Target, a PAC domain-containing protein (possibly a single domain of it) from the Bacteroidota/Chlorobiota group: MKIEISNGELVDKWTIVTIKLERIEDDAALENIRRESNLLTEGIQHLKVSNDLIGKLLEINIALWDVEDTLREMEGKQEFGEEFINTARSVYLLNDDRARIKKEINEQTNSLLVEEKSYKEYEVK

Starting binder, a nanobody: DVQLQASGGGSVQAGGSLRLSCVASQNIFSHTPAGWYRQVPGSQRERVALIMNDVSLIAGSVEGRFTISRDNAKNSIYLQMNNLKPEDSAVYYCRALKRPGYWGQGTQVTVSS

Co-folded model of the target and the binder:
């Protein structure tokens, strides 16, 4: 069964799988990640996404990965003070940026599907 | 720490070609996205090429003239620049997109009319 996604989501998954290839060490997981990467790369080659937008999205996802690692370390040590709160708050800001870039990718590529969600719901009120 | 060393810049007449090289001190380019950026004094750096998962992405301003490539055996990426124009004059930097803010030293490209 195939499920259609927006072009922004496709590029987002592509940047995430690229980070996984660098960061994950488990050979069985890497085999699956390489298969996913190959499929996503084929999809990306049919899009004309600018270098700038892909680079920005990749940098955001690297930052999110690092923030999540930091939060998990603090969780393991049960350190829930001000630094934990500030780090957790950065997740929302980074995800806002991520959503913005995905929207720009959808617009640049005339994506048939677009993400309609969540951040604007809270701001409209 | 990984060190990046860019080379291959120089002076060339319009219409000419140059090939930039960026050598890493360790194997970093195998799975890490990498790119070439350029900067003229007083401006922000512009990403002109990115290579990621064996896919090359070239900025529109240099599309058809610039090509990025990777040689994992030599821990290197390259920027082939053809049909150079005076507006391509800049300091060119390579970067591996593993961590924010890491840059190699630049190499000057000067294109005269």
């Amino acid at each position: 069964m195939k499920i259609e996604i927006s072009n922004g989501e496709l590029v987002d998954k592509w940047t995430i799988v690229t980070i996984k290839l660098e960061r994950i060490e488990d050979d069985a997981a890497l085999e699956n990640i390489r298969r996913e990467s190959n499929l996503l790369t084929e999809g990306i080659q049919h899009l004309k996404v600018s270098n700038d937008l892909i680079g920005k999205l990749l940098e955001i996802n690297i930052a999110l990965w690092d923030v999540e690692d930091t939060l998990r370390e603090m969780e393991g040590k049960q350190e829930f003070g001000e630094e934990f709160i500030n780090t957790a708050r950065s997740v929302y800001l980074l995800n806002d940026d991520r959503a913005r870039i995905k929207k720009e990718i959808n617009e640049q590529t005339n994506s048939l599907l677009v993400e309609e969600k969540s951040y604007k719901e809270y701001e409209v009120k | 720490d990984v060190q990046l060393q860019a080379s291959g810049g120089g002076s060339v007449q319009a219409g000419g070609s140059l090939r930039l090289s960026c050598v890493a001190s360790q194997n970093i380019f195998s799975h890490t996205p990498a790119g070439w950026y350029r900067q003229v004094p007083g401006s922000q750096r512009e990403r002109v090429a990115l290579i990621m998962n064996d896919v090359s992405l070239i900025a529109g301003s240099v599309e058809g003239r610039f090509t990025i490539s990777r040689d994992n055996a030599k821990n290197s990426i390259y920027l082939q620049m053809n049909n150079l124009k005076p507006e391509d004059s800049a300091v060119y930097y390579c970067r591996a997109l593993k961590r924010p803010g890491y840059w190699g030293q630049g190499t000057q490209v000067t294109v005269s009319s």

The site is helical, with the target's hydrophobic Trp14, Ile54, Leu58 and Ile62 among acidic residues such as Glu22, Asp52 and Glu59. The nanobody meets it with three loops (CDR1, CDR2 and CDR3) and framework residue Arg47.

Numbering is sequential along each chain, and residues are the binder's unless marked as the target's. Each variant is compared with its parent, the best design so far. All structures and outcomes here are computed, and none is measured.

## Variant 1

Assuming a variant with valine in place of Pro33 and leucine in place of Asp54 were built, would it beat the parent at binding?

Result: Most likely yes, by a large predicted margin, and it becomes the parent. The pose shifts, and Val33 in CDR1 rests against the target's Glu22 and Ile62, whereas proline met its Thr18 and Leu58. Position 54 in CDR2 makes no lasting contact either way, but losing its negative charge may suit this acidic site. Neither change is tested alone.

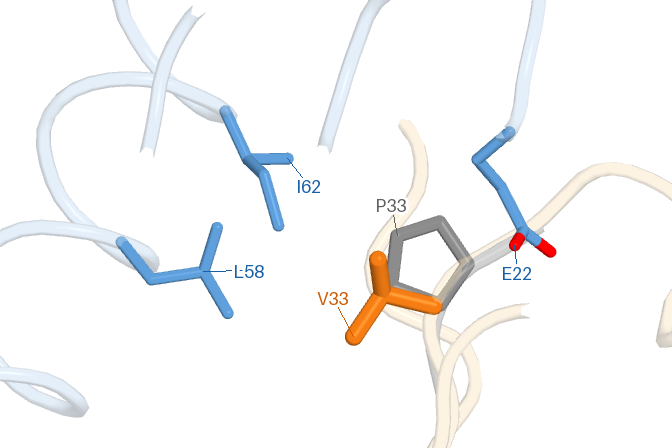
Valine in place of Pro33 by the target's Glu22, Leu58 and Ile62, with the old binder overlaid on the new pose (old side chain gray, new orange, target residues blue). These views use one predicted model apiece and draw its polar contacts as dashes; a bond that most other predictions lack is treated as absent in the text.

## Variant 2

Claim: isoleucine in place of Phe29, arginine in place of Thr32 and leucine in place of Ala59 make a better binder. Agree or disagree?

Result: Disagree; it is predicted to bind far worse, so the parent stays. Arg32 leans on the target's Glu22 without forming a salt bridge, and loses threonine's backbone hydrogen bond to it. Ile29 and Leu59 find no steady partner. Elsewhere, Leu97 loses its backbone hydrogen bond to the target's Arg23, suggesting a wider disturbance.

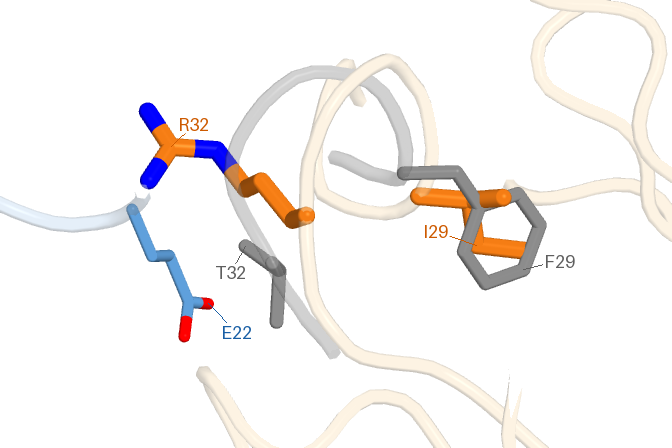
Arginine in place of Thr32 and isoleucine in place of Phe29, with the target's Glu22.

## Variant 3

With tryptophan in place of Thr32 and isoleucine in place of Leu50, would the binder lose grip?

Result: Yes, its predicted grip loosens, and both changes are dropped. Ile50 in CDR2 sits more closely against the target's Leu58 than leucine did, but Trp32 only grazes the target's Glu22. The lost backbone hydrogen bond there may outweigh the added packing.

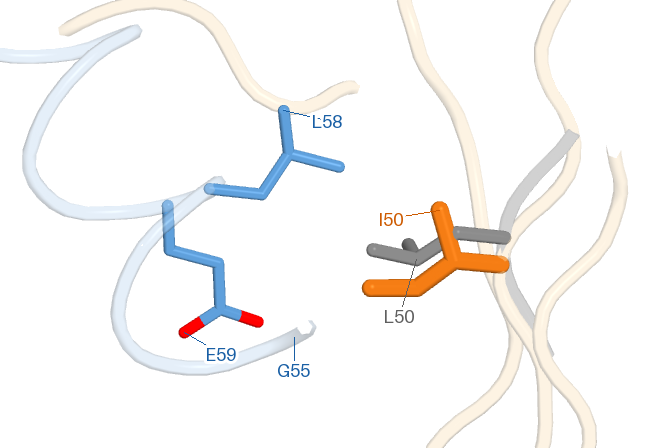
Isoleucine in place of Leu50, by the target's Gly55, Leu58 and Glu59.

## Variant 4

Would a variant with isoleucine in place of Leu50 and arginine in place of Ile58 beat the parent?

Result: Probably not; it falls far short in the prediction and is set aside. No reliable pose emerges, so its contacts are unknown. The parent's Ile58 hydrogen-bonds through its backbone to the target's Asn51, and arginine might unsettle that stretch, though Ile50 could share the blame.

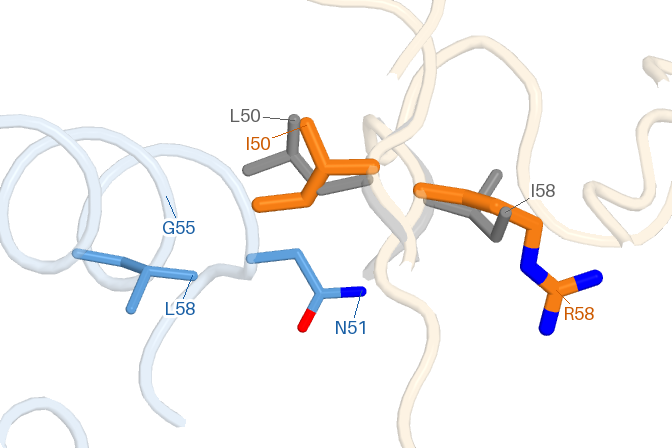
Isoleucine in place of Leu50 and arginine in place of Ile58, overlaid on the earlier pose by the target's Asn51, Gly55 and Leu58.

## Variant 5

Claim: lysine in place of Asn53, proline in place of Lys98 and lysine in place of Arg99 improve binding. Agree or disagree?

Result: Agree, it is predicted to bind better and becomes the parent. Lys53 in CDR2 keeps asparagine's backbone hydrogen bond to the target's Glu22, lies against that residue, and adds a hydrogen bond to the target's Leu21 backbone. Its neighbors Met52 and Leu54 also gain packing. In CDR3, Lys99 preserves arginine's salt bridge to the target's Glu73, while position 98 stays peripheral. The closer CDR2 fit may explain the gain, but no change is isolated.

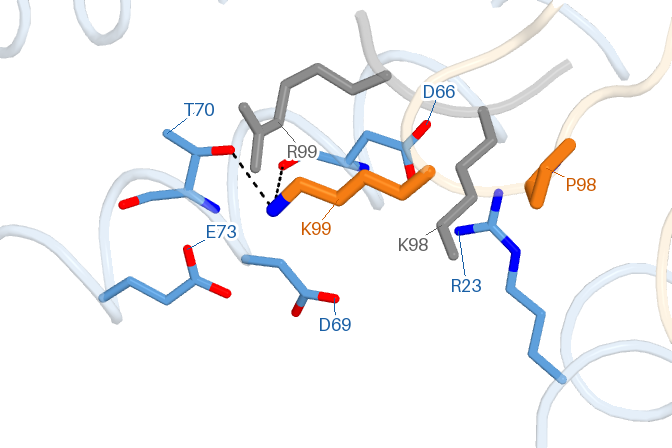
Lysine in place of Arg99 and proline in place of Lys98, by the target's Arg23, Asp66 and Glu73.

## Variant 6

With serine in place of Thr32 and methionine in place of Leu97, would the binder lose grip?

Result: No, its predicted grip tightens, and this is the new parent. Ser32 brushes the target's Glu22, as threonine does in the parent. Met97, like leucine, rests on the target's Ile62 and makes a backbone hydrogen bond to its Arg23. Flexible methionine may fit more comfortably, but these unchanged contacts do not explain the gain.

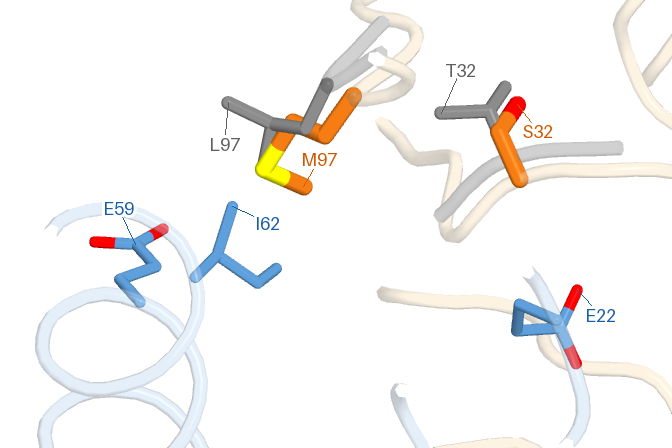
Methionine in place of Leu97 and serine in place of Thr32, by the target's Glu22, Glu59 and Ile62.

## Variant 7

Would a variant with lysine in place of His31 and glycine in place of Pro100 outdo the parent?

Result: Probably not; they are predicted to be even, so the parent stays. Lys31, like histidine, only skims the target's Glu22, and Gly100 gains just a faint touch on its Asp66. Both appear to lie at the rim of the interface.

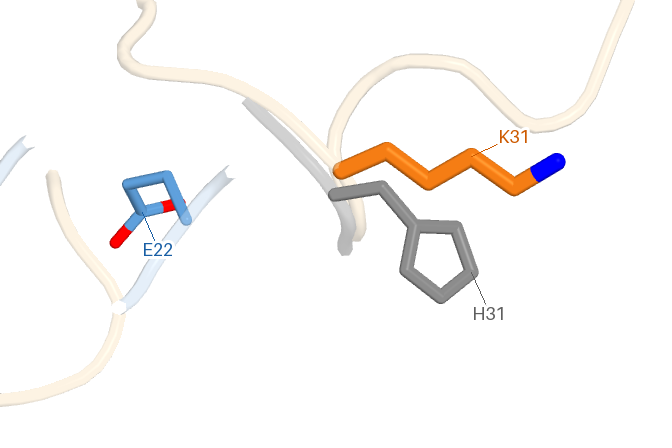
Lysine in place of His31, by the target's Glu22.

## Variant 8

Claim: lysine in place of His31, glycine in place of Pro100 and serine in place of Gly101 make a better binder. Agree or disagree?

Result: Disagree; predicted binding is about equal, and nothing carries forward. Gly100 now makes a backbone hydrogen bond to the target's Asp66, but Lys99 stops packing on its Asp66 and Asp69. Ser101, the only difference from variant 7, has no steady contact and seems to add nothing.

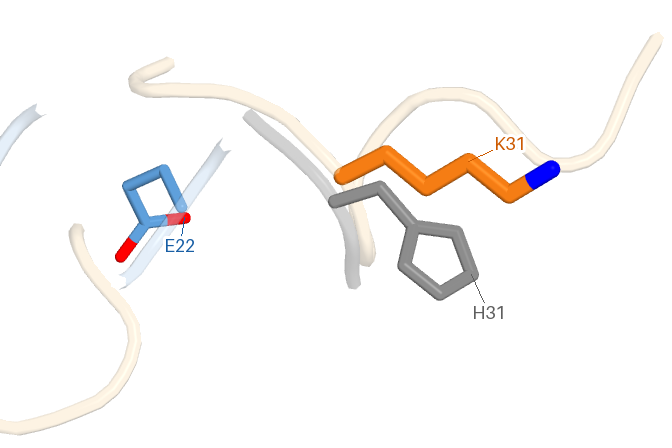
Lysine in place of His31, with the target's Glu22.

## Variant 9

Would arginine in place of Met52, glutamate in place of Ala59 and glutamine in place of Lys99 cost the binder grip?

Result: Yes, the modelled grip loosens, and the parent stays. In a different pose, Arg52 hydrogen-bonds to the target's Thr18, Ser37 and Thr41 but gives up methionine's packing on its Glu22 and Leu58. Gln99 loses the salt bridge to the target's Glu73, and position 59 loses its light contact. The new hydrogen bonds apparently cannot repay these losses.

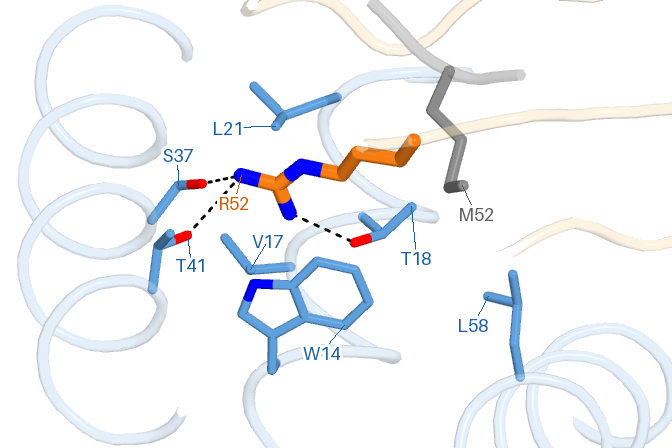
Arginine in place of Met52, by the target's Trp14, Thr18, Ser37 and Thr41.

## Variant 10

If built, would a variant with methionine in place of Ser30 and tyrosine in place of Ala59 beat the parent?

Result: Probably not; it is predicted to fall far short, with no dependable pose, and is dropped. In the parent, Ser30 grazes the target's Glu22 and Ala59 its Asp52. Larger side chains may crowd these edges, but such faint contacts leave the cause unclear.

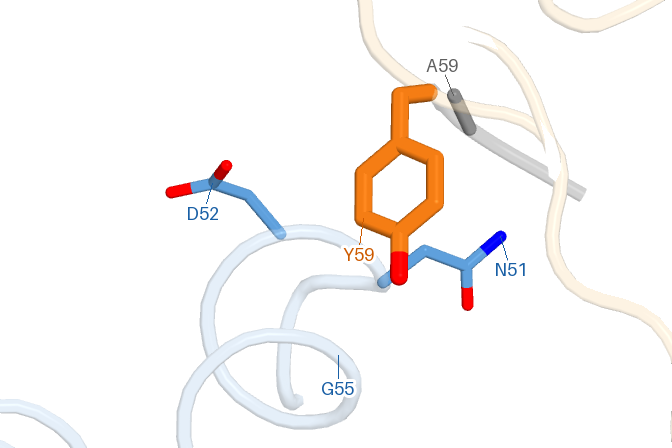
Tyrosine in place of Ala59, by the target's Asn51, Asp52 and Gly55.

## Variant 11

Claim: arginine in place of Leu50, isoleucine in place of Val55 and tyrosine in place of Leu57 improve binding. Agree or disagree?

Result: Disagree; it is predicted to bind far worse, so the parent stays. The binder docks differently, with Arg50 forming a salt bridge to the target's Glu22. Ile55 leaves the target's Trp14 for its Asn51 and Ile54, which Leu57 used to cover, while Tyr57 merely brushes its Glu59. The salt bridge seems a poor trade for the original CDR2 packing.

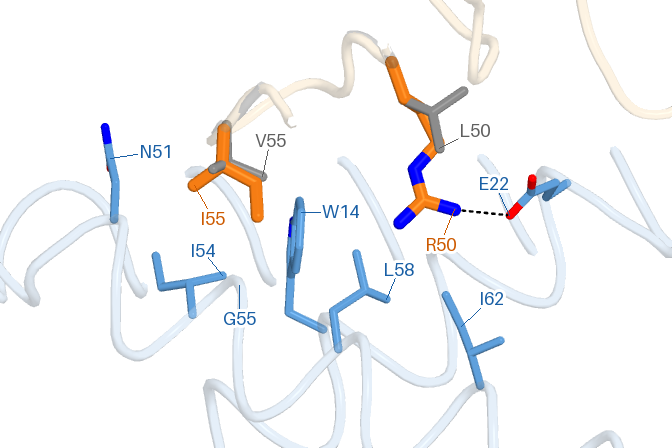
Isoleucine in place of Val55 and arginine in place of Leu50, by the target's Trp14, Glu22, Asn51 and Ile54.

## Variant 12

With glutamate in place of Leu50 and phenylalanine in place of Leu57, would the binder lose grip?

Result: Yes, its predicted grip loosens greatly, no trustworthy pose is found, and the parent stays. Glu50 could strand a charge beside the target's Gly55 and Leu58. A rigid ring at 57 may also fit the target's Asn51 and Ile54 less well than leucine.

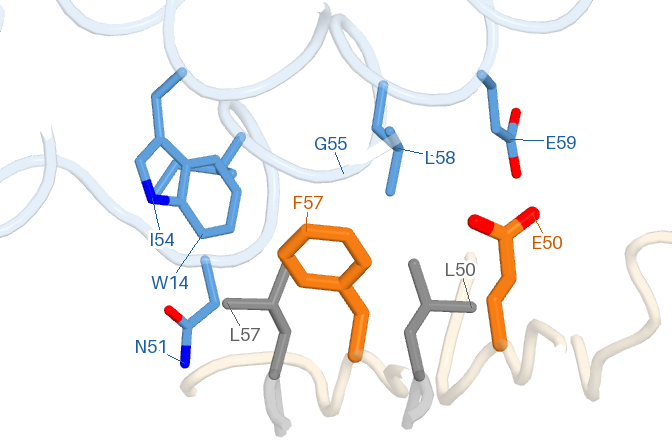
Phenylalanine in place of Leu57 and glutamate in place of Leu50, by the target's Asn51, Ile54, Gly55 and Leu58.

## Variant 13

Would a variant with asparagine in place of Met52, tyrosine in place of Val55 and arginine in place of Lys99 beat the parent?

Result: Probably not; it is predicted to fall far short, lacks a reliable pose, and is dropped. Arg99 paired with the target's Glu73 in an earlier parent, so suspicion falls on CDR2. Short, polar asparagine is unlikely to replace methionine's packing on the target's Thr18 and Leu58, though Tyr55 may also contribute.

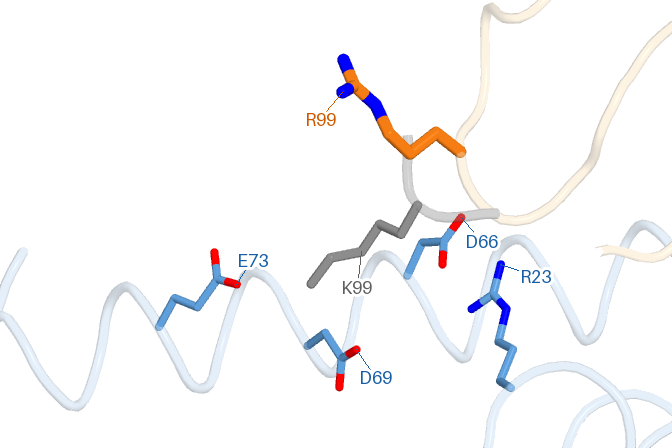
Arginine in place of Lys99, overlaid on the earlier pose by the target's Asp66, Asp69 and Glu73.

## Variant 14

Claim: asparagine in place of His31, phenylalanine in place of Val33 and arginine in place of Ala59 make a better binder. Agree or disagree?

Result: Disagree; predicted binding is worse, and the parent stays. Phe33 keeps valine's contacts with the target's Leu58 and Ile62 and adds its Thr18, Ile19 and Glu22. Arg59 gains a salt bridge to the target's Asp52, while Asn31 stays marginal. These contacts do not explain the loss; a fuller interface need not be a better one.

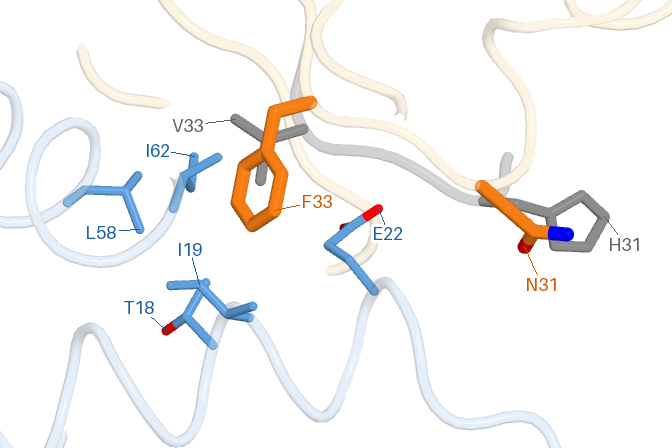
Phenylalanine in place of Val33 and asparagine in place of His31, by the target's Thr18, Glu22, Leu58 and Ile62.

## Variant 15

Would aspartate in place of Ser32, isoleucine in place of Leu57 and aspartate in place of Lys99 loosen the binder's grip?

Result: Yes, greatly, in the prediction, so none is kept. Asp32 gains a salt bridge to the target's Arg23, but the pose shifts and Ile57 loses the target's Ile54. Asp99 loses the salt bridge to the target's Glu73 and lies against its Asp66, where like charges probably repel. Arg95 also loses its salt bridge to the target's Glu59.

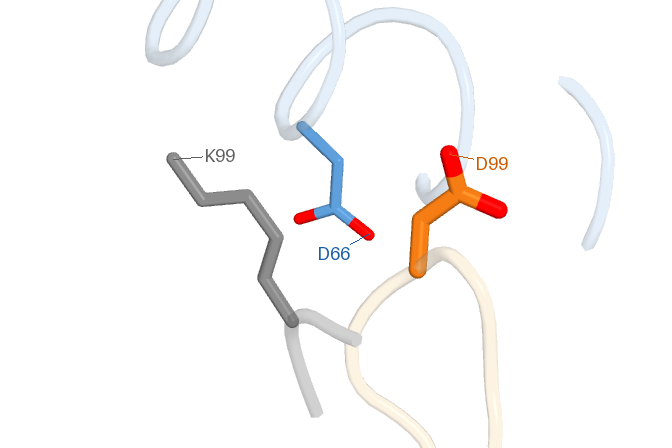
Aspartate in place of Lys99, by the target's Asp66.

## Variant 16

Assuming a variant with glutamate in place of Lys53 and leucine in place of Lys99 were built, would it beat the parent?

Result: Probably not; predicted binding is far weaker, no convincing pose appears, and the parent stays. Glu53 would put a negative charge beside the target's Glu22, and Leu99 cannot form a salt bridge with its Glu73. Either change could plausibly hurt against this acidic surface.

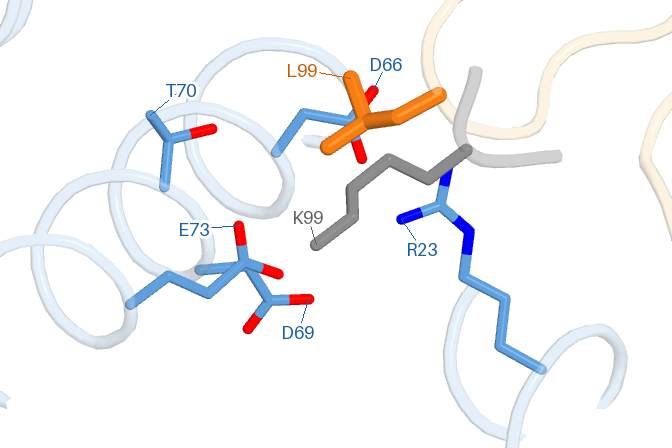
Leucine in place of Lys99, overlaid on the earlier pose by the target's Asp66, Asp69 and Glu73.

## Variant 17

Claim: asparagine in place of Leu50 and phenylalanine in place of Val55 improve binding. Agree or disagree?

Result: Disagree; predicted binding is about equal, so the parent stays. Phe55 rests on the target's Trp14 as valine did, and Asn50 gives up only faint contacts. Arg47 loses its salt bridge to the target's Glu59, while Gly60 gains a backbone hydrogen bond to the target's Asp52, perhaps in compensation.

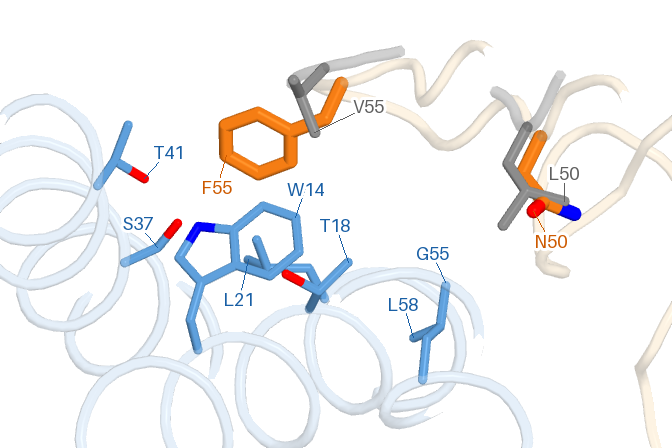
Phenylalanine in place of Val55 and asparagine in place of Leu50, by the target's Trp14, Gly55 and Leu58.

## The resulting design

Variant 6 is the best overall, with a confidently modelled interface and far better predicted binding than the start. It carries the changes Ser32, Val33, Lys53, Leu54, Met97, Pro98 and Lys99.

Its sequence: DVQLQASGGGSVQAGGSLRLSCVASQNIFSHSVAGWYRQVPGSQRERVALIMKLVSLIAGSVEGRFTISRDNAKNSIYLQMNNLKPEDSAVYYCRAMPKPGYWGQGTQVTVSS

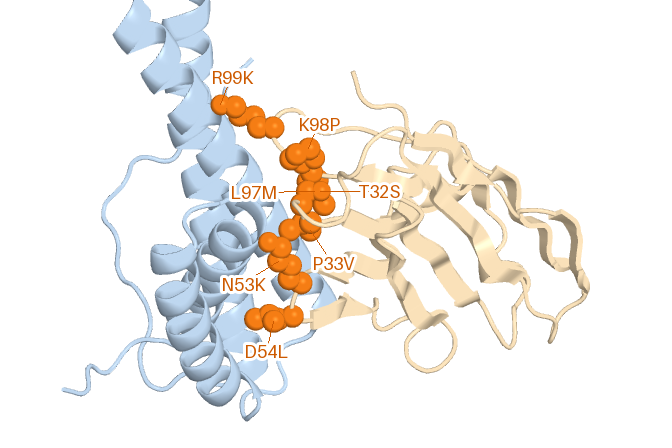
The final complex, with the target pale blue, the binder pale orange and the side chains that differ from the start as orange spheres.

The predictions favor a hydrophobic center of moderately sized side chains. Val33, Met52 and Met97 cover the target's Thr18, Leu58 and Ile62, while Leu54 meets its Leu21 and Leu57 its Ile54. Position 55 covers the target's Trp14 with valine or, alongside Asn50, phenylalanine.

Around that center, they favor positive and hydrogen-bonding side chains: Arg47, Arg95 and Tyr37 at the target's Glu59, Lys53 by its Leu21 and Glu22, and Lys99 at its Glu73. The backbones of Ile58 and Met97 add hydrogen bonds to the target's Asn51 and Arg23.

Since changes always come in groups, the cautions are inferences. The predictions disfavor variants with acidic or uncharged replacements for the lysines at 53 and 99, charge at 50, polar residues at 52, replacements for Leu57, or bulk at 32 and 59. They favor keeping the central packing and existing charge pairs over adding new contacts at their expense.